# Stepwise mutation of a nanobody against a KTSC domain-containing protein

The target was a KTSC domain-containing protein from Veillonellaceae: MHLISVESSNVECIGYEDGVIEVHFNNGYVYQYTGTTSSLFDEFLNSESKGRFVHQRLKDNFPTIRIE

The starting nanobody, numbered sequentially along its chain, was: QVQLVESGGGSVQAGGSLRLSCAASGRTDSIYYMAWFRQAPGKERENVAVIDWGDGGAYYAESVKGRFTISRDNAKNTVYLQMNSLKPEDTAVYYCAAYALRRRGGRKRLLSGYWGQGTQVTVSS

This is the structural model for those sequences.
Amino acid sequence: MHLISVESSNVECIGYEDGVIEVHFNNGYVYQYTGTTSSLFDEFLNSESKGRFVHQRLKDNFPTIRIE
Amino acid sequence: QVQLVESGGGSVQAGGSLRLSCAASGRTDSIYYMAWFRQAPGKERENVAVIDWGDGGAYYAESVKGRFTISRDNAKNTVYLQMNSLKPEDTAVYYCAAYALRRRGGRKRLLSGYWGQGTQVTVSS
């Protein structure tokens, strides 16, 4: 998965591959969200707040695994 | 390697019902999620439903909540999509997907999904 560094107080980098968004947080936690799309990921990349996007659009809307 | 075989697609009148099936074979012991996606002509492929293979927890796109039900039969390694109250906008190719949790680089993570060939669903008004 290709990871893209972002400007955020909470999020270090994000990536997308085959319906999975992966989020690396600055505290070292890593989450995967399944059932996503490349269009949703583009919205994420362009969002004004990565932390708010995760809370509003990803959390509780898609199955989630913490891998770190 | 996971192989997926979809069935149950077809044509139906608006308000009707169809049931899709997706049988998984191969290295199915590590499947973590099964999902249905769909792609209408000229549109991006979108998620329809996801099921957690372990606890059976189900997740739905807003456009299908209350009309579609995803379910599983773990003994048969099969996932189902019951589609009720079908609308013309549900017309699409429906794809089954499976996601496996595997160790890569010393950590467990979901690998790229495995996909079926798709099955056409056509809803006529």
């Amino acid at each position: 998965m290709h990871l893209i560094s972002v400007e955020s107080s909470n999020v270090e980098c994000i990536g997308y591959e085959d319906g999975v968004i992966e989020v690396h947080f600055n505290n070292g936690y890593v989450y995967q969200y399944t059932g996503t799309t490349s269009s949703l990921f583009d919205e994420f990349l362009n969002s004004e707040s990565k932390g708010r996007f995760v809370h509003q659009r990803l959390k509780d809307n898609f199955p989630t695994i913490r891998i770190e | 390697q996971v192989q997926l075989v979809e069935s149950g697609g077809g044509s139906v009148q608006a308000g009707g019902s169809l049931r899709l099936s997706c049988a998984a074979s191969g290295r199915t012991d590590s499947i973590y999620y099964m999902a249905w996606f769909r792609q209408a002509p000229g549109k991006e492929r979108e998620n329809v439903a996801v099921i957690d293979w372990g606890d059976g927890g189900a997740y739905y796109a807003e456009s299908v909540k209350g009309r579609f039900t995803i379910s599983r039969d773990n003994a048969k390694n099969t996932v189902y999509l019951q589609m009720n109250s079908l609308k013309p906008e549900d017309t699409a190719v429906y794809y089954c997907a499976a996601y496996a949790l595997r160790r890569r680089g010393g950590r467990k993570r979901l690998l790229s999904g495995y996909w079926g060939q798709g099955t056409q669903v056509t809803v006529s008004s």

Every structure and every effect on binding described here came from computation rather than experiment.

## Step 1. V50->H/Y59->R/Y99->N

Binding under V50->H/Y59->R/Y99->N was predicted to be severely impaired, and the starting design remained the reference. In that design, binder V50 and Y59 lay against target P63, with Y59 also reaching target F62. Binder Y99 covered target V20 and T34 and hydrogen-bonded to the backbone of target D18. The variant could not be placed reliably, perhaps because polar side chains had replaced so much nonpolar surface.

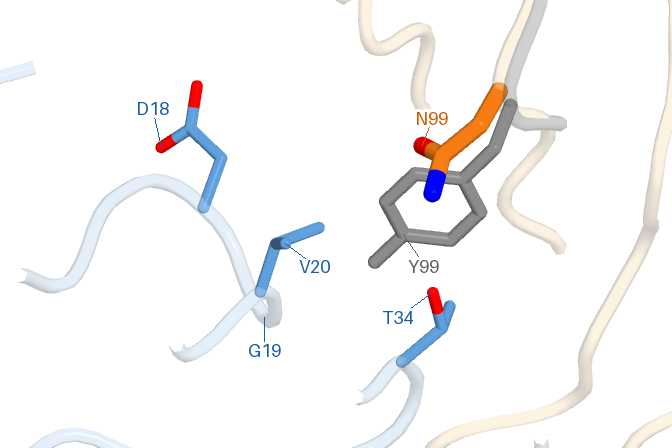
Y99->N, overlaid on the earlier design's pose, with the old side chain in gray, the new in orange and target D18, G19, V20 and T34 in blue. Throughout, dashed lines are the polar contacts of just the one model drawn; some don't hold up in repeat predictions, and the text doesn't count them.

## Step 2. Y99->W/L111->N

For the Y99->W/L111->N variant, the predicted strength of binding grew, and it became the reference. In CDR3, W99 kept the tyrosine's contacts and added target G19, plausibly through its broader ring. Binder position 111 made no stable contact before or after, although neither mutation was tested alone. Elsewhere, binder E44 and G113 gained hydrogen bonds to target S39 and D18, respectively, while binder Y33 left target I65.

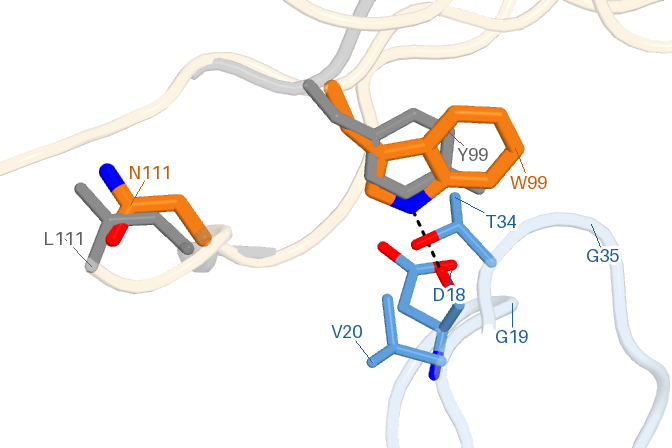
Y99->W/L111->N with target D18, G19, V20, T34 and G35.

## Step 3. Y33->L/L110->Q/G113->S

The computed binding outlook for Y33->L/L110->Q/G113->S was strongly negative, and the variant was dropped. Binder Y33 had rested on target T34 and P63, while the backbones of binder L110 and G113 had hydrogen-bonded to target Q32 and D18, respectively. Without a dependable model of the new complex, the loss could not be traced to any one mutation.

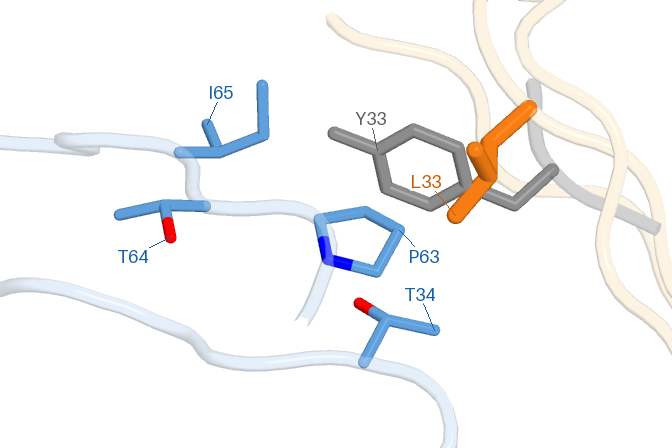
Y33->L with target T34, P63, T64 and I65.

## Step 4. Y59->F/L110->Y

Against the reference, the Y59->F/L110->Y variant was predicted to bind far more weakly and was not retained. Phenylalanine removed the hydroxyl from a ring that lay on target F62 and P63, and tyrosine added bulk where binder L110 had met target T34. Either might have disturbed the fit, but the variant's placement was too uncertain to tell.

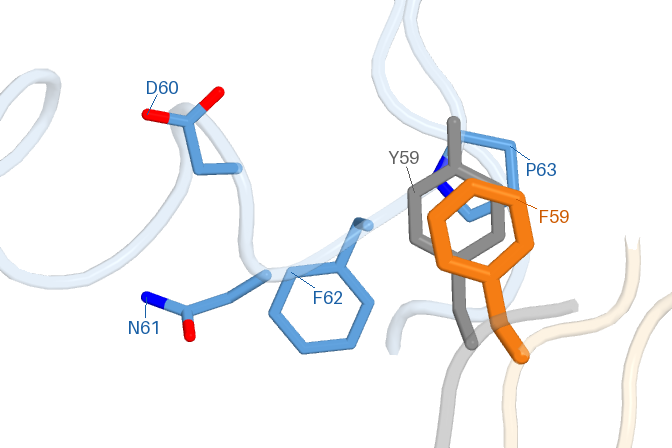
Y59->F with target D60, N61, F62 and P63.

## Step 5. G113->A

According to the model, G113->A probably impaired recognition of the target, so the reference stood. The glycine's backbone hydrogen bond to target D18 gave way to simple packing against that residue. The added methyl group may have disfavored the backbone geometry that this bond required.

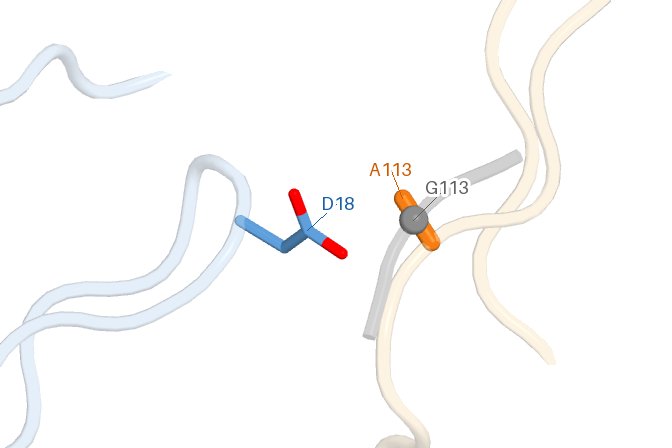
G113->A with target D18.

## Step 6. Y33->V/S112->V/G113->A

Y33->V/S112->V/G113->A could be called a winner for predicted binding by a wide margin, and it became the reference. Binder V33 still met target T34 and P63, whereas V112 lost the serine's contacts with target E17 and D18, and A113 only grazed target D18. Binder Y32 gained packing and a hydrogen bond with target T34, and binder D52 reached target P63. Binder N47 left target G35, and binder R107 lost its salt bridge to target E68.

A smaller residue at binder position 33 may have let its neighbors settle onto the target, though this mutation was not isolated. Since G113->A alone had been unfavorable, the gain presumably came from the other mutations or from the combination.

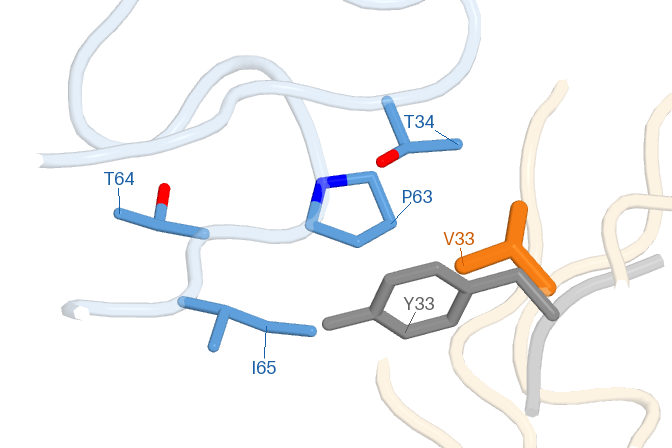
Y33->V with target T34, P63, T64 and I65.

## Step 7. Y32->R/W99->M/N111->V

Modelled binding under Y32->R/W99->M/N111->V was greatly impaired, and the reference was kept. There, binder Y32, W99 and N111 hydrogen-bonded to target T34, D18 and Q32, respectively. In the variant, R32 only brushed target I65, M99 only skimmed target D18, V20 and T34, and V111 held no lasting contact. The nanobody shifted, taking its V33 off target T34 and P63, which suggested that the replaced residues had together set its position.

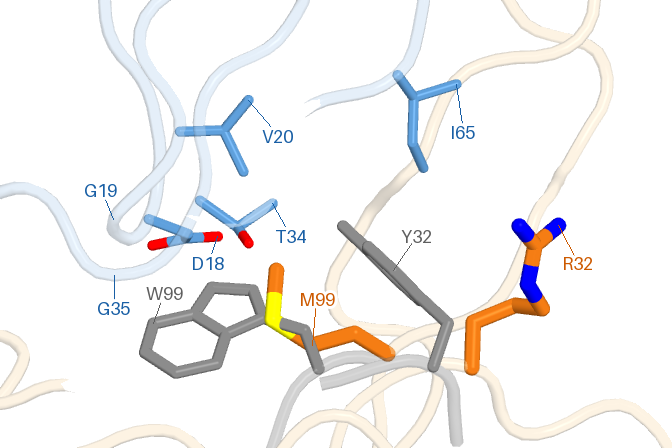
Y32->R/W99->M with target D18, V20, T34 and I65.

## Step 8. D52->V/W99->T

For the D52->V/W99->T variant, the expected strength of binding shrank sharply, and it was set aside. Binder D52 had touched target P63, while binder W99 had spanned target G19, T34 and G35 and bonded to the backbone of target D18. Threonine was probably too short to do the same, but no reliable complex emerged and the valine may also have contributed.

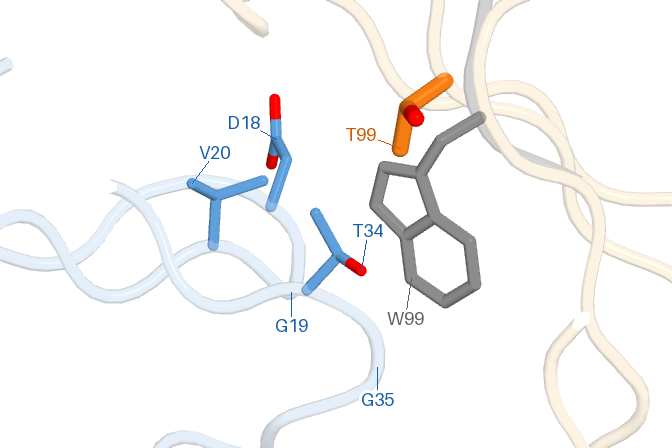
W99->T with target D18, G19, V20, T34 and G35.

## Step 9. Y32->F/V33->F

The predicted binding outlook for Y32->F/V33->F was very poor, leaving the reference unchanged. In CDR1, F32 lacked the tyrosine hydroxyl available for bonding to target T34, and F33 returned a large ring to the site beside target T34 and P63. Lost bonding and crowding were both plausible causes, although the variant had no trustworthy bound structure to confirm them.

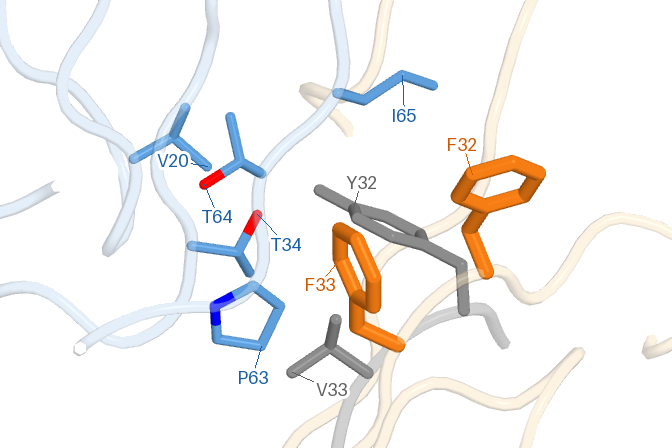
Y32->F/V33->F with target V20, T34, P63 and I65.

## Step 10. Y59->R/R109->G

Compared with the reference, Y59->R/R109->G was computed to bind much more weakly and was discarded. Binder Y59 had lain along the target loop from D60 to P63. Arginine hydrogen-bonded to the backbone of target D60 but gave up target F62 and P63, and binder F37 left target G35. Binder R109 had only grazed target I65 and I67, so the lost aromatic packing seemed the likelier cause, though glycine, which made no stable contact, might also have loosened CDR3.

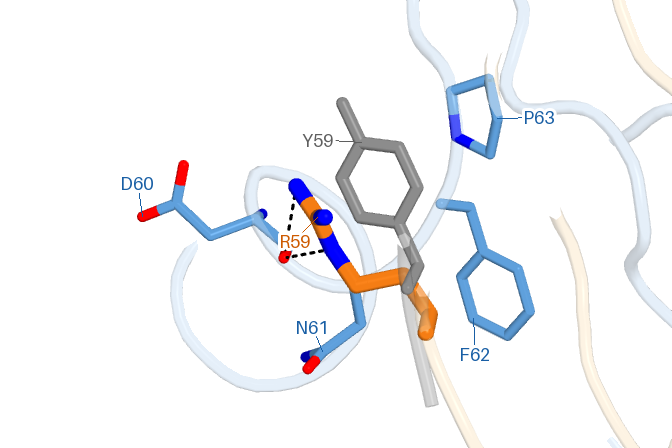
Y59->R with target D60, N61, F62 and P63.

## Step 11. V33->E/W99->L/R109->I

In the model, V33->E/W99->L/R109->I probably impaired recognition severely, and it was not carried forward. No convincing bound arrangement was found. Glutamate would have brought a charge to where valine met target T34 and P63, and leucine lacked both the flat ring and the side-chain hydrogen-bond donor of binder W99. Binder R109 had little contact to lose.

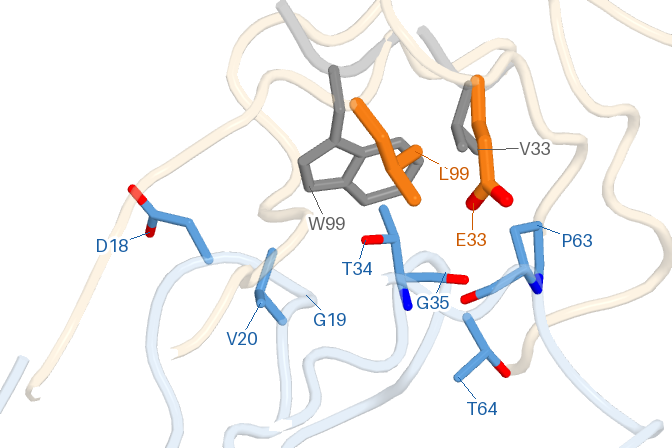
V33->E/W99->L, overlaid on the earlier design's pose, with target D18, G19, T34, G35 and P63.

## Step 12. Y32->H

Y32->H counted as a winner for predicted binding and gave the new reference. Histidine stayed against target T34 but lost the tyrosine's hydrogen bond to it and the contact with target I65. Binder N111 now bonded to target T34, binder L101 met target I65, and framework N47 reached target T37. The smaller ring thus appeared to help indirectly, by letting other binder residues engage.

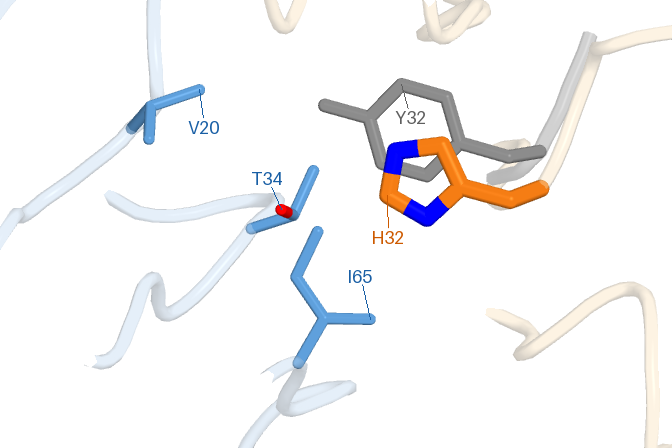
Y32->H with target V20, T34 and I65.

## Step 13. H32->Y/N111->W

Binding under H32->Y/N111->W was predicted to be heavily impaired, so the reference held. The restored tyrosine regained target I65, while binder L101 and N47 lost their new contacts. Binder W111 lay against target E17, D18 and V20 but lacked the asparagine's hydrogen bonds to target Q32 and T34. Its larger surface apparently could not offset these combined losses.

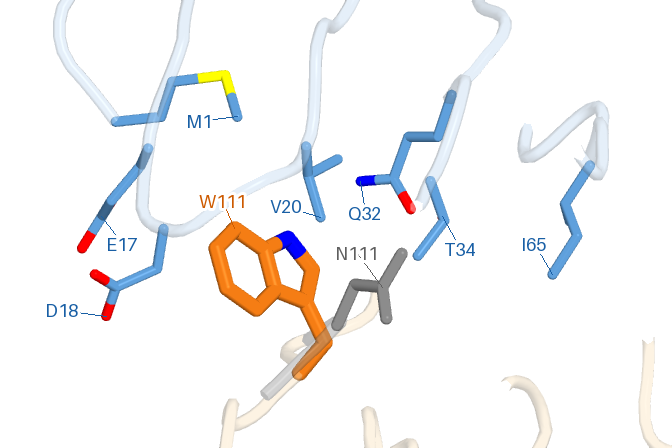
N111->W with target E17, D18, V20, Q32 and T34.

## Step 14. L101->I

For the L101->I variant, the computed strength of binding persisted at about the same level, and leucine was kept. Binder L101 had rested on target I65, which isoleucine scarcely reached. Close packing at this spot therefore seemed to contribute little.

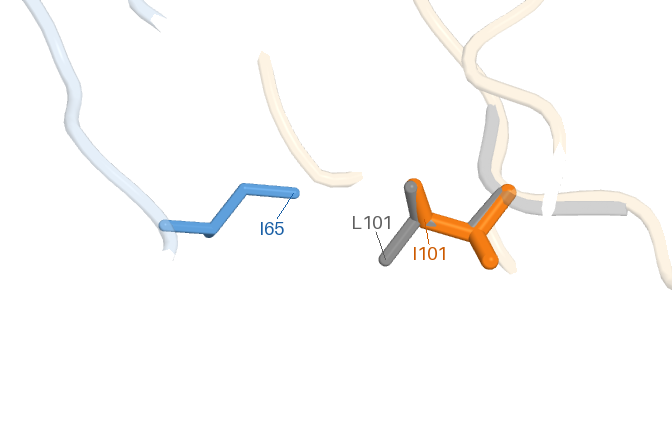
L101->I with target I65.

## Step 15. D52->F/Y59->I/N111->W

The modelled binding outlook for D52->F/Y59->I/N111->W was strongly negative, and the variant was rejected. Binder D52 and Y59 had shared target P63, and binder N111 had bonded to target Q32 and T34. Putting large rings in place of small polar residues while removing the tyrosine may have spoiled the fit, but the new contacts could not be established.

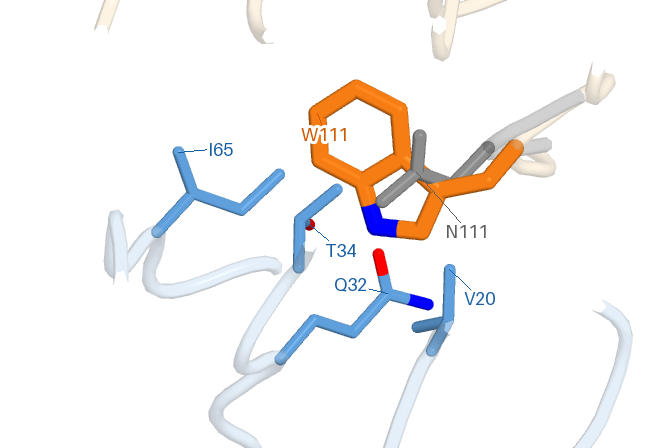
N111->W, overlaid on the earlier design's pose, with target V20, Q32, T34 and I65.

## Step 16. D52->V

Relative to the reference, D52->V alone was predicted to bind far more weakly, and aspartate was retained. Valine still touched target P63. Binder N47 and V50 lost target T37 and G35, respectively, while binder W99 gained target V20. These modest changes did not readily explain so large an effect.

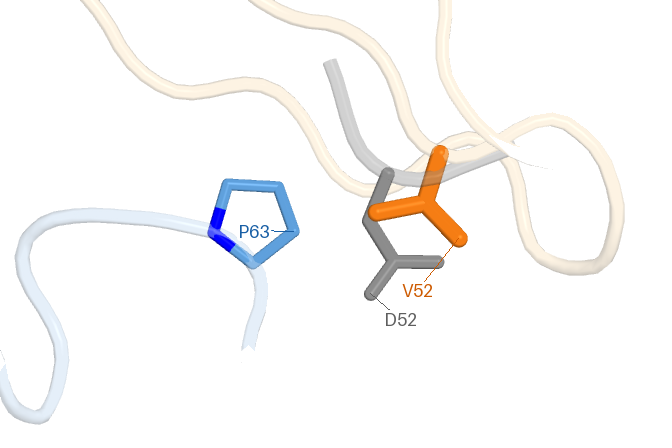
D52->V with target P63.

## Step 17. V33->Q/Y59->F

By the model's estimate, V33->Q/Y59->F probably weakened recognition greatly, and the reference stayed. The variant could not be positioned with confidence. Glutamine may have been too long and polar for the valine's site on target T34 and P63, or the hydroxyl of binder Y59 may have mattered along the target loop from D60 to P63.

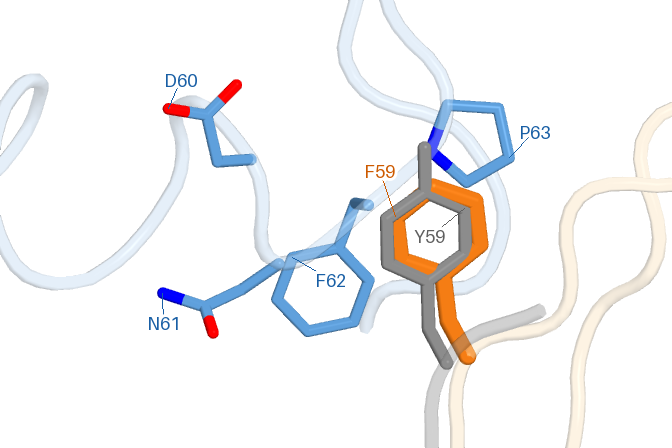
Y59->F with target D60, N61, F62 and P63.

## Step 18. N111->V

N111->V was a heavy loser in predicted binding and was not adopted. Valine preserved the contact with target V20, but its side chain could not hydrogen-bond to target Q32 and T34. Because this mutation stood alone, it gave the clearest indication that the amide of binder N111 mattered to the interface.

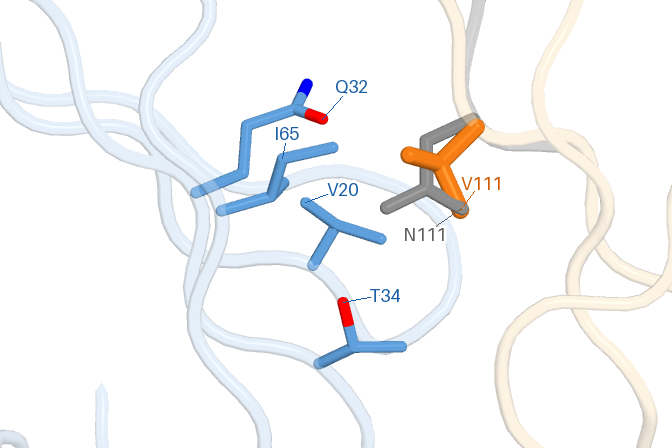
N111->V with target V20, Q32, T34 and I65.

## Step 19. V50->H

Predicted binding under V50->H was impaired, and valine was kept. Binder V50 had sat against target G35 and P63, whereas histidine met target F62 and P63 and bonded to the backbone of target N61. Binder N47 and R109 also gained hydrogen bonds to the target backbone, but N47 left target T37 and binder Y59 left target F62. The added bonds apparently did not repay the displaced packing.

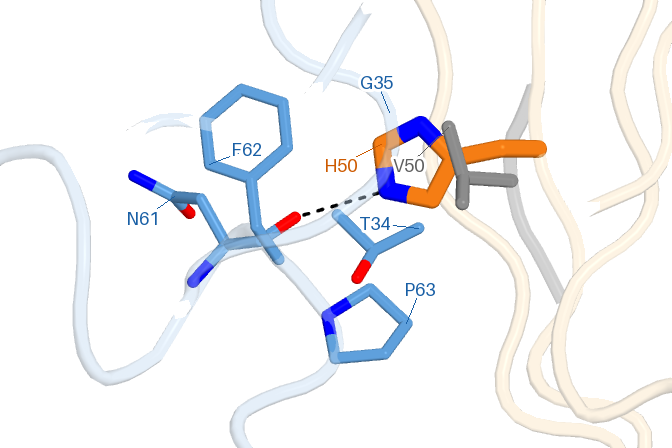
V50->H with target G35, N61, F62 and P63.

## The final design and the target's preferences

The best design was the reference from step 12, which carried Y32->H/Y33->V/Y99->W/L111->N/S112->V/G113->A. Its interface was modelled with confidence, and it was predicted to bind far better than the starting nanobody.

Its sequence was: QVQLVESGGGSVQAGGSLRLSCAASGRTDSIHVMAWFRQAPGKERENVAVIDWGDGGAYYAESVKGRFTISRDNAKNTVYLQMNSLKPEDTAVYYCAAWALRRRGGRKRLNVAYWGQGTQVTVSS

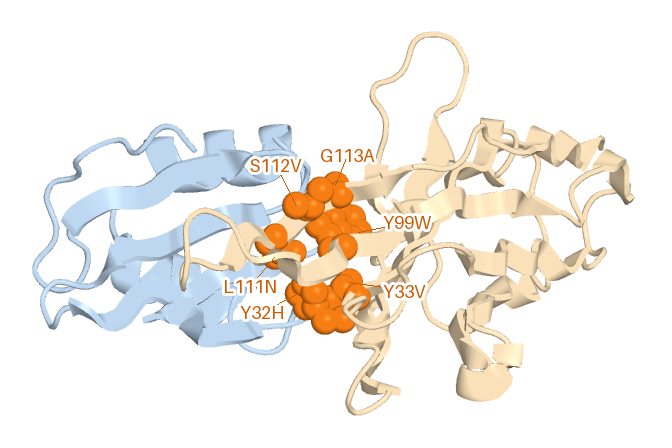
The final complex, with the target in pale blue, the binder in pale orange and side chains that differ from the start as orange spheres.

In CDR3, the predictions favored tryptophan at binder position 99, covering target G19, T34 and G35 and bonding to the backbone of target D18. They also favored a small amide, N111, for bonding to target Q32 and T34. In CDR1 they preferred histidine to tyrosine at 32, against target T34, and a compact valine at 33, against target T34 and P63. In CDR2 they favored a small nonpolar V50, a short acidic D52 and an aromatic Y59 around target P63. Single mutations supported the choices at binder positions 32, 50, 52 and 111, whereas those at 33, 59 and 99 rested on combined mutations. Binder position 101 tolerated isoleucine.

The predictions disfavored variants with small or nonaromatic residues at binder position 99, hydrophobic replacements for N111 or D52, larger or polar replacements for V33, and any tested substitute for Y59. New hydrogen bonds to the target loop from D60 to P63 did not improve predicted binding when they came at the cost of existing packing.